# Shaping a minibinder for a DUF4314 protein

Our target is a bacterial DUF4314 domain-containing protein, or possibly one domain of it. Its site combines a helix bearing a tryptophan with neighbouring strands and loops rich in acidic residues.

Target sequence: MNEWERLHQQAKRYQTEYPPGTRIMLLSTGRDPNPVEDQTRGTVKVVDDIGTLHCSFDNGRSLGVVPGEDSFRKLTEEELAEEQESGMTEDQGPVMGM

The starting binder, 79 residues long: MKYDTSDEKRFERLFKIGKEMLEELRPIDESDEAEIYIFNFESFIKRYENGEFDEKLVIRFSELVRELYEFLQELKKKQ

Predicted structure:
Amino acid sequence: MNEWERLHQQAKRYQTEYPPGTRIMLLSTGRDPNPVEDQTRGTVKVVDDIGTLHCSFDNGRSLGVVPGEDSFRKLTEEELAEEQESGMTEDQGPVMGM
Amino acid sequence: MKYDTSDEKRFERLFKIGKEMLEELRPIDESDEAEIYIFNFESFIKRYENGEFDEKLVIRFSELVRELYEFLQELKKKQ
Repeated sequence: MNEWERLHQQAKRYQTEYPPGTRIMLLSTGRDPNPVEDQTRGTVKVVDDIGTLHCSFDNGRSLGVVPGEDSFRKLTEEELAEEQESGMTEDQGPVMGM
Repeated sequence: MKYDTSDEKRFERLFKIGKEMLEELRPIDESDEAEIYIFNFESFIKRYENGEFDEKLVIRFSELVRELYEFLQELKKKQ
């Protein structure tokens, strides 16, 4: 199996695991000139054809993240709930109280 | 800046992979379509060398490399 085929198969798995909108936390601070900010959380925009997660981070930066090369993780259910609590106080949409 | 090197790192990976594909392409096919892939590949390289790279360039480059792979697979079936 050549390198392209291996990376592209991984990319398909990552596209399933990290669909657009997935919230992640970047754990490696050595890549950021402002190490460890409260805003190291980001949102996956798209996974490209070689398995790069193109993310918008909450500090306004766009970065590509590669599983197995960069240190990151998905937000936990508790962290997602906390973010939703903040958004729930602003959200007056059709699903009130959810 | 080191965290901006993420786009550079991804671009360079795509470059290595795509270059290997072009090396496989050359002995198999000399068609106009193959020449278009070579031209487009070199155009991405020139933009990168001029510092005109960003996330969109990396995404589009990955699409080109995927298209090149598919093209190569079709050619190999005809051999």

Every structure and binding outcome here is computed, and none is an experimental measurement.

At the start, the binder's helix 1 runs past target Glu69, Ile50 and Trp4, while its helix 3 reaches from target Lys45 across Asp49 to the same tryptophan. All mutations are in the binder, and each mutant is compared with its parent, the best design so far.

## 1. Tyr3→Glu and Arg10→Glu

Do Tyr3→Glu and Arg10→Glu give this binder better affinity than the starting design has? Yes, far better predicted affinity, and this mutant becomes the parent.

On helix 1, Arg10 forms salt bridges with target Glu69 and Asp70. Glu10 gives these up, rests against target Ile50 and hydrogen-bonds to target Thr52, despite the like charge of nearby Asp48. Binder Lys9 and Arg13 also release Glu69, and Arg13 bonds to Thr52. Loop position 3 only grazes the target either way, so this rearrangement is the likelier cause, though neither mutation is isolated.

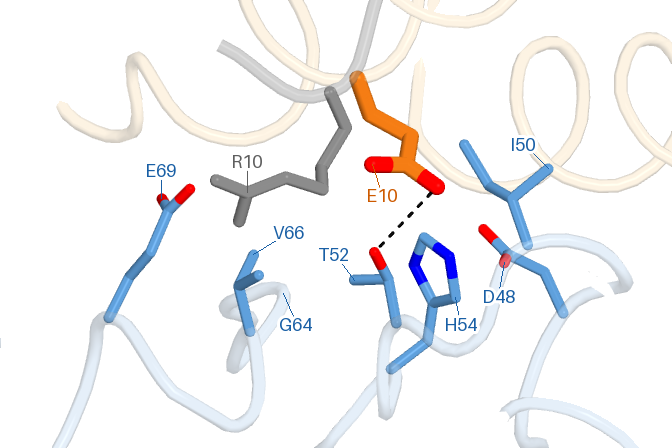
Arg10→Glu, with the old side chain gray, the new one orange, and target residues including Asp48, Ile50, Thr52 and Glu69 blue. The close-ups each come from a single predicted structure, whose polar contacts are dashed; some don't hold up in repeat predictions, and the text doesn't count them.

## 2. Ser6→Asn, Arg13→Met and Val65→Pro

A colleague wonders whether Ser6→Asn, Arg13→Met and Val65→Pro weaken or strengthen binding. What is your opinion? The prediction is far weaker binding, so the parent stays.

Asn6 keeps serine's hydrogen bond to the backbone of target Gly64. Met13 gains target Leu7 but loses the bond to Thr52. Pro65 meets target Trp4 more fully than valine does, yet proline lacks a backbone amide hydrogen and may destabilize helix 3.

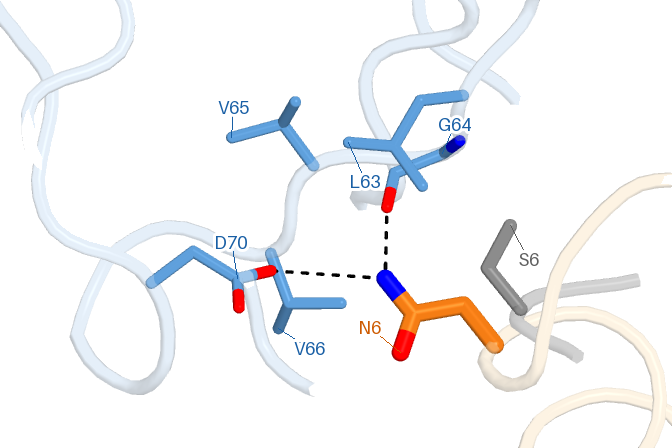
Ser6→Asn beside target Leu63, Gly64 and Val66.

## 3. Lys2→Asn and Glu10→Arg

Were the binder to carry Lys2→Asn and Glu10→Arg, how would it fare against the parent? It is predicted to fare far worse, with no reliable placement on the target.

Lys2, in a loop, has no lasting target contact, whereas Glu10 engages target Ile50 and Thr52. We may suspect that this particular parent depends on its glutamate, but the two mutations are not separated.

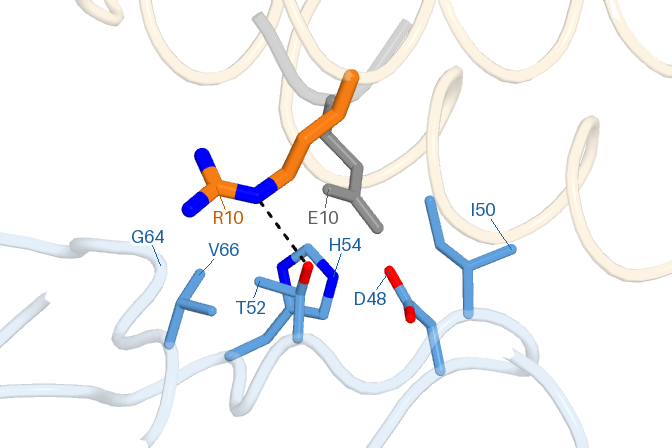
Glu10→Arg with target Asp48, Ile50 and Thr52.

## 4. Lys9→Arg and Tyr69→His

Do Lys9→Arg and Tyr69→His improve on the parent's affinity? No, the computed affinity is poorer.

On helix 1, Lys9 sits near the like charge of target Arg31, while Arg9 finds salt bridges to target Glu69 and Asp70 and a backbone hydrogen bond at Gly64. On helix 3, His69 keeps target Trp4 but loses tyrosine's packing and hydrogen bond with Glu5. That loss may outweigh the new bridges.

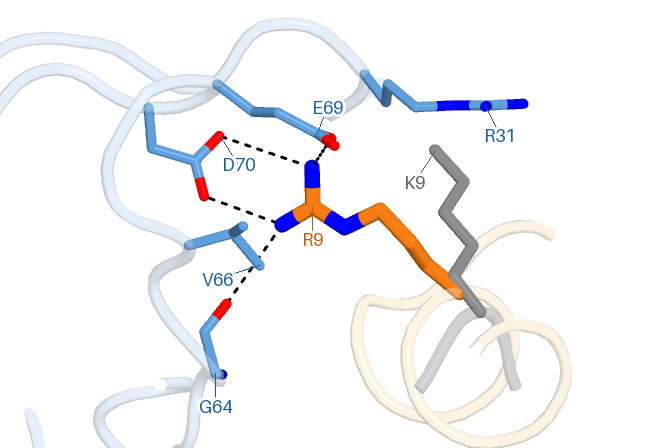
Lys9→Arg among target Arg31, Gly64, Glu69 and Asp70.

## 5. Glu10→Arg, Val58→Ile and Ser62→Asn

My colleague thinks Glu10→Arg, Val58→Ile and Ser62→Asn will alter binding. If so, which way? Modelled binding is far weaker, and no dependable complex emerges.

In the parent, Glu10 bonds to target Thr52, while on helix 3 Val58 brushes target His54 and Ser62 fits against target Asp48. Asparagine might crowd that fit, but the change at position 10 could also be responsible.

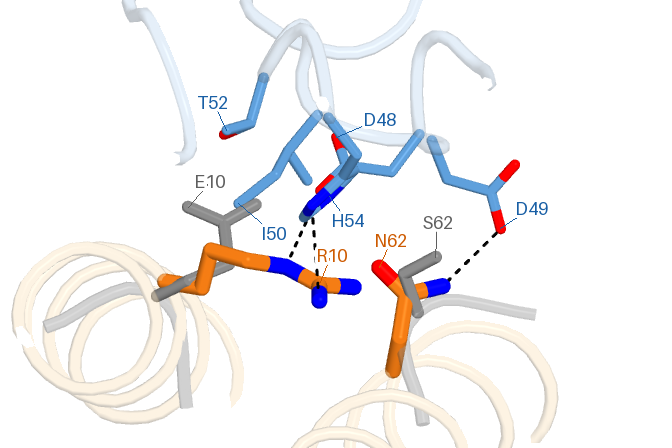
Glu10→Arg and Ser62→Asn around target Asp48, Asp49, Ile50 and Thr52.

## 6. Asp4→Trp, Ser62→Phe and Glu63→Asp

How would a binder with Asp4→Trp, Ser62→Phe and Glu63→Asp compare with the parent? It is expected to do far worse, and its position on the target is uncertain.

Loop residue Asp4 has no regular partner, and Glu63 on helix 3 only skims target Asp49. The likeliest trouble is a bulky phenyl ring replacing the small, polar serine against target Asp48.

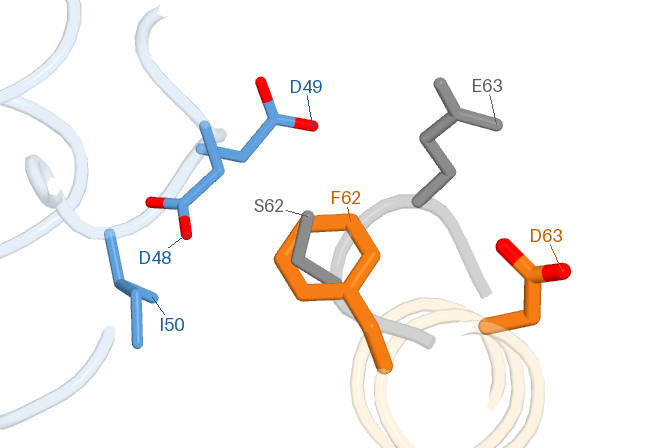
Ser62→Phe and Glu63→Asp near target Asp48, Asp49 and Ile50.

## 7. Arg66→Lys and Tyr69→Val

Do Arg66→Lys and Tyr69→Val give better affinity than the parent has? No, predicted affinity is far poorer, with no convincing bound arrangement.

On helix 3, Arg66 lies against target Trp4 and His8 and forms a salt bridge with Asp49, while Tyr69 covers target Trp4 and Glu5. Lysine keeps the charge but lacks the flat guanidinium group, and valine lacks the ring. Either could leave the tryptophan poorly covered.

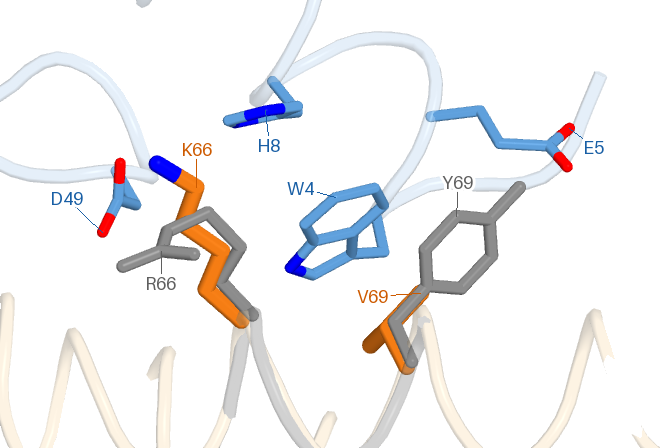
Arg66→Lys and Tyr69→Val laid onto the parent's pose, with target Trp4, Glu5, His8 and Asp49.

## 8. Asp4→Asn and Glu55→Pro

Would you tell a colleague that Asp4→Asn with Glu55→Pro binds more poorly or more strongly than the parent? Far more poorly, by the prediction.

Position 4 makes no steady contact in either form. Glu55, on helix 3, pairs with target Lys45 and leans on His54. Proline does neither, and binder Ser62 also loses target Asp48. Both the missing charge and a constrained backbone may contribute.

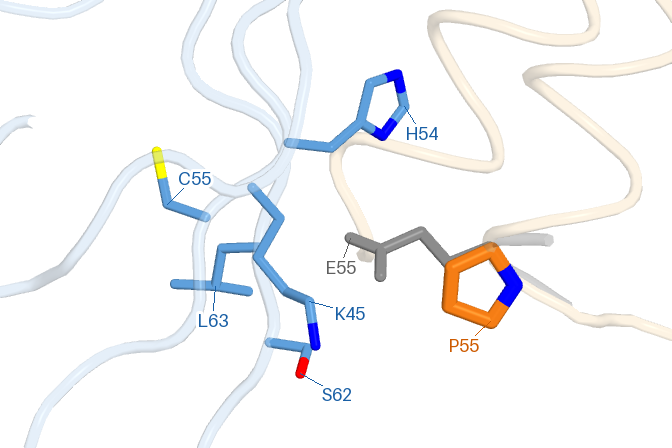
Glu55→Pro opposite target Lys45 and His54.

## 9. Ile17→Ala and Arg66→Asp

Were the binder to carry Ile17→Ala and Arg66→Asp, how would it fare? Far worse than the parent in the computation, which cannot place it with confidence.

Ile17 on helix 1 and Arg66 on helix 3 both contact target Trp4. Alanine offers less hydrophobic surface, and aspartate would face target Asp49 with a like charge. Either plausibly hurts.

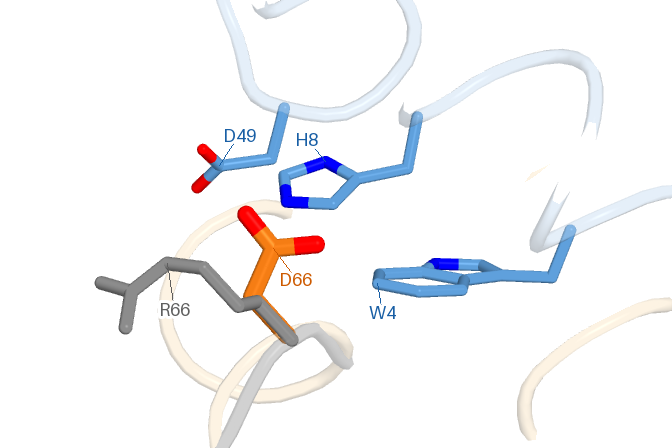
Arg66→Asp laid onto the parent's pose, with target Trp4, His8 and Asp49.

## 10. Ile59→Ser and Ser62→His

Do Ile59→Ser and Ser62→His raise affinity above the parent's? No, modelled affinity is far poorer.

Ile59, on helix 3, nestles against target Val46 and His54, and serine loses both. His62 leaves target Asp48 for Trp4, Ile50 and a hydrogen bond to Asp49. The binder shifts, and its Glu10 loses target Ile50 and Thr52. New contacts along helix 1 apparently cannot compensate.

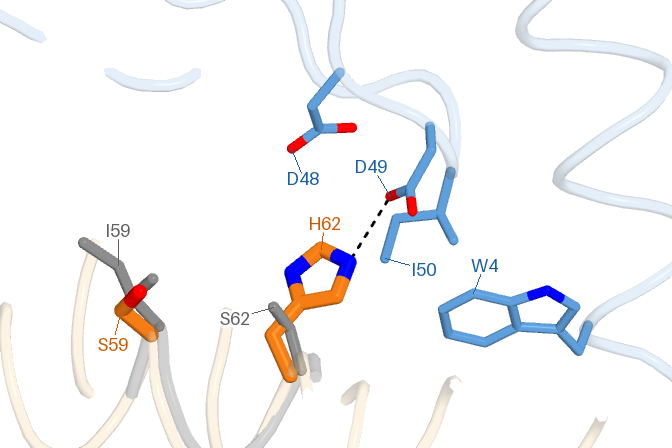
Ser62→His and Ile59→Ser, with the parent laid onto the new pose, near target Trp4, Asp48, Asp49 and Ile50.

## 11. Asp4→Tyr, Ile59→Tyr and Tyr69→Asn

My colleague asks whether Asp4→Tyr, Ile59→Tyr and Tyr69→Asn loosen or tighten binding. What do you think? Predicted binding is far looser, with no trustworthy pose.

Binder Asp4 has no steady contact to lose. Tyrosine may be too large for isoleucine's place against target Val46 and His54, and asparagine too short to cover target Trp4 and Glu5.

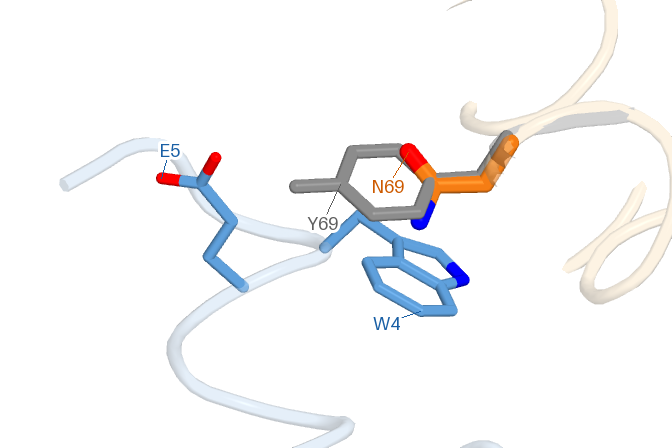
Tyr69→Asn laid onto the parent's pose, with target Trp4 and Glu5.

## 12. Lys9→Arg, Glu63→Ser and Tyr69→Phe

With Lys9→Arg, Glu63→Ser and Tyr69→Phe, how would the binder fare? It is predicted to do better than the parent, and all three mutations carry forward.

Arg9 bonds to the backbone of target Gly64 and pairs with Asp70. Ser63 replaces a negative charge near target Asp49 with a hydrogen bond to it. Phe69 loses the hydrogen bond to target Glu5 but lies against Trp4, Glu5 and His8, while binder Arg66 leaves Trp4. Since mutant 4 also has Arg9, the difference between them lies at position 63, 69 or both.

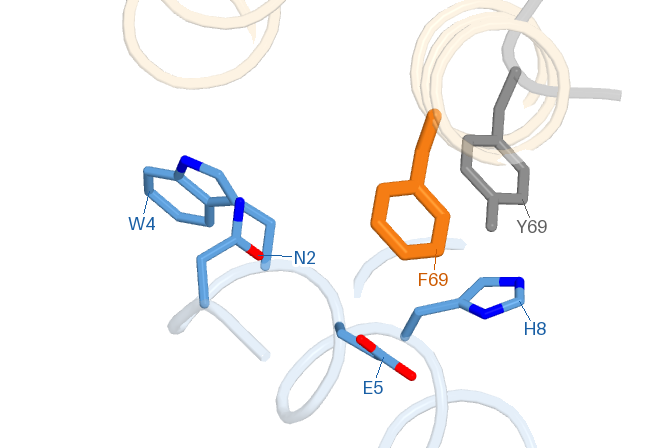
Tyr69→Phe beside target Trp4, Glu5 and His8.

## 13. Arg13→Leu and Ile17→Leu

Do Arg13→Leu and Ile17→Leu give better affinity than this new parent has? Yes, computed affinity is better, and both are kept.

Leu13 trades arginine's contacts with target Ile50, Thr52 and Val66 for Leu7. Leu17 keeps target Trp4 and exchanges Ile50 for Glu3. The binder shifts: its Lys16 pairs with target Glu3 and its Val65 meets Trp4, while its Arg9 releases Gly64 and Asp70. A closer hydrophobic fit along the target's helix may explain the gain.

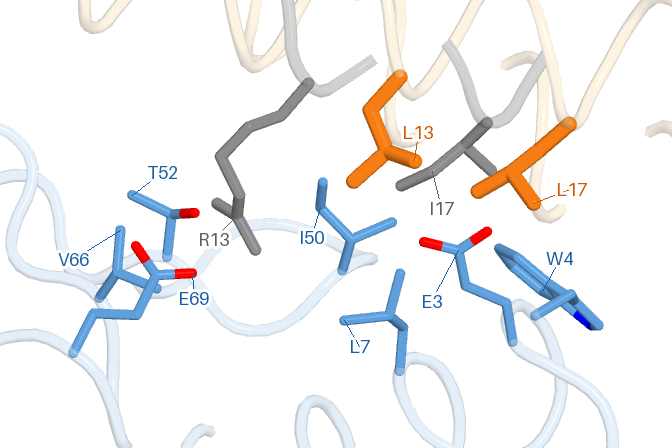
Arg13→Leu and Ile17→Leu with target Glu3, Trp4, Leu7 and Ile50.

## 14. Leu14→Met and Ser62→Asn

Is it true, as my colleague thinks, that Leu14→Met and Ser62→Asn change binding, and in which direction? Yes, binding is expected to be far weaker, and the complex is poorly defined.

In the parent, Leu14 on helix 1 presses on target Ile50, and Ser62 tucks against target Asp48 and Asp49, bonding to the latter's backbone. Every mutant enlarging Ser62 has fared badly, suggesting limited room, although each also carries other mutations.

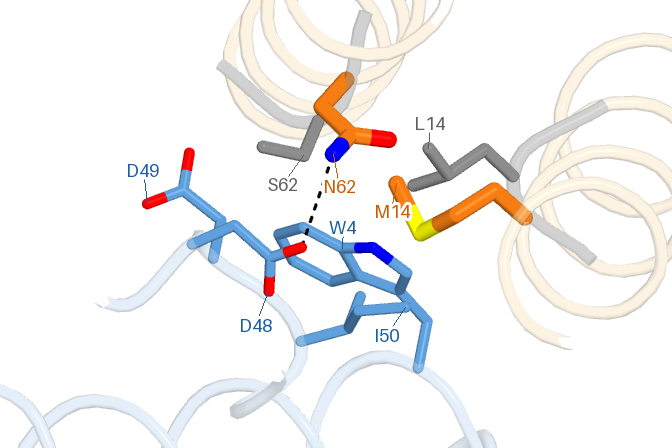
Ser62→Asn and Leu14→Met around target Asp48, Asp49 and Ile50.

## 15. Glu10→Arg, Lys16→Arg and Phe69→His

Were the binder to carry Glu10→Arg, Lys16→Arg and Phe69→His, how would it fare? Better, by the prediction, and this mutant becomes the parent.

Arg10 removes the like charge near target Asp48, keeps Ile50 and Thr52, and adds Val66 and a hydrogen bond to the Ile50 backbone. Arg16 preserves the salt bridge to target Glu3. His69 touches target Trp4 and Glu5, where this parent's Phe69 reaches only Trp4.

Arg10 and His69 both appear in earlier losing mutants, so context seems to matter. Perhaps replacing binder Arg13 has made room for an arginine near Thr52, but no mutation here is isolated.

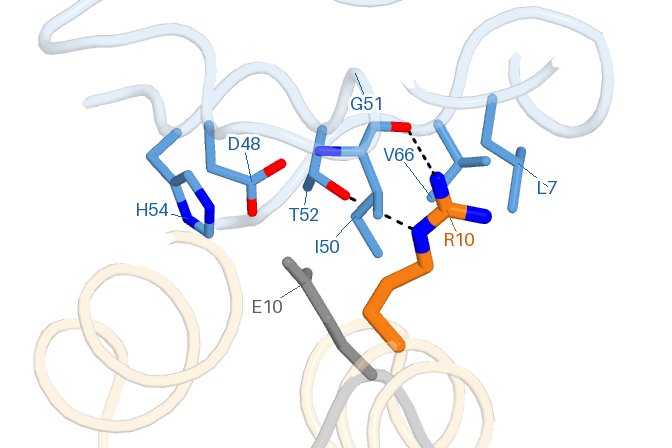
Glu10→Arg among target Asp48, Ile50, Thr52 and Val66.

## 16. Leu17→Met and Glu55→Asp

Do Leu17→Met and Glu55→Asp improve affinity over the parent? No, predicted affinity is about equal, and the parent stays.

Met17 keeps target Glu3 and Trp4 and adds Leu7. The shorter Asp55 still pairs with target Lys45 but loses its packing and hydrogen bond with His54. The effects may cancel, or both may be small.

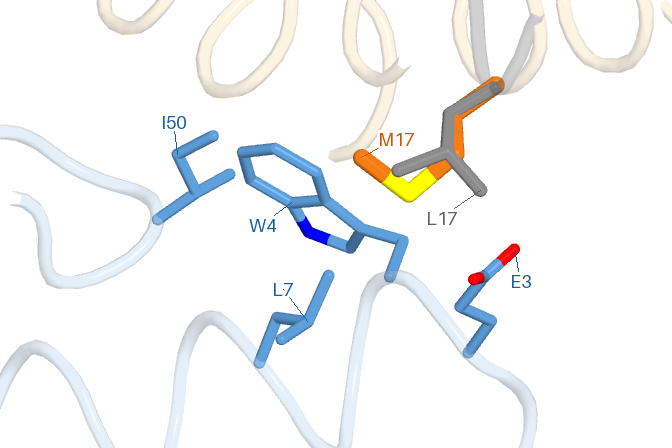
Leu17→Met beside target Glu3, Trp4 and Leu7.

## What this target wants

The best design is mutant 15, predicted to bind far better than the start. It carries Tyr3→Glu, Lys9→Arg, Arg13→Leu, Lys16→Arg, Ile17→Leu, Glu63→Ser and Tyr69→His, with position 10 back at arginine.

Its sequence: MKEDTSDERRFELLFRLGKEMLEELRPIDESDEAEIYIFNFESFIKRYENGEFDEKLVIRFSSLVRELHEFLQELKKKQ

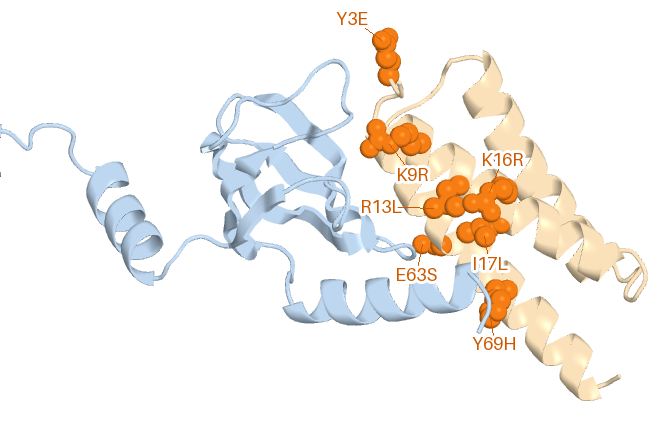
The whole final complex, target pale blue and binder pale orange, with side chains that differ from the start as orange spheres.

The predictions favor enclosing target Trp4 with hydrophobic binder residues at 17, 21 and 65, arginine at 66 and a ring at 69. On helix 1, they favor leucines at 13 and 14 against target Leu7 and Ile50, and a positive charge at 16 facing target Glu3. Position 10 does best engaging target Ile50 and Thr52, with the choice of glutamate or arginine apparently depending on its neighbours.

On helix 3, they favor an acid at 55 for target Lys45, isoleucine at 59 for target Val46 and His54, and small serines at 62 and 63 beside target Asp49. With the caution that these mutations all come in combination, the predictions argue against enlarging Ser62, replacing Ile59 or Arg66, removing the ring at 69, or putting proline in helix 3.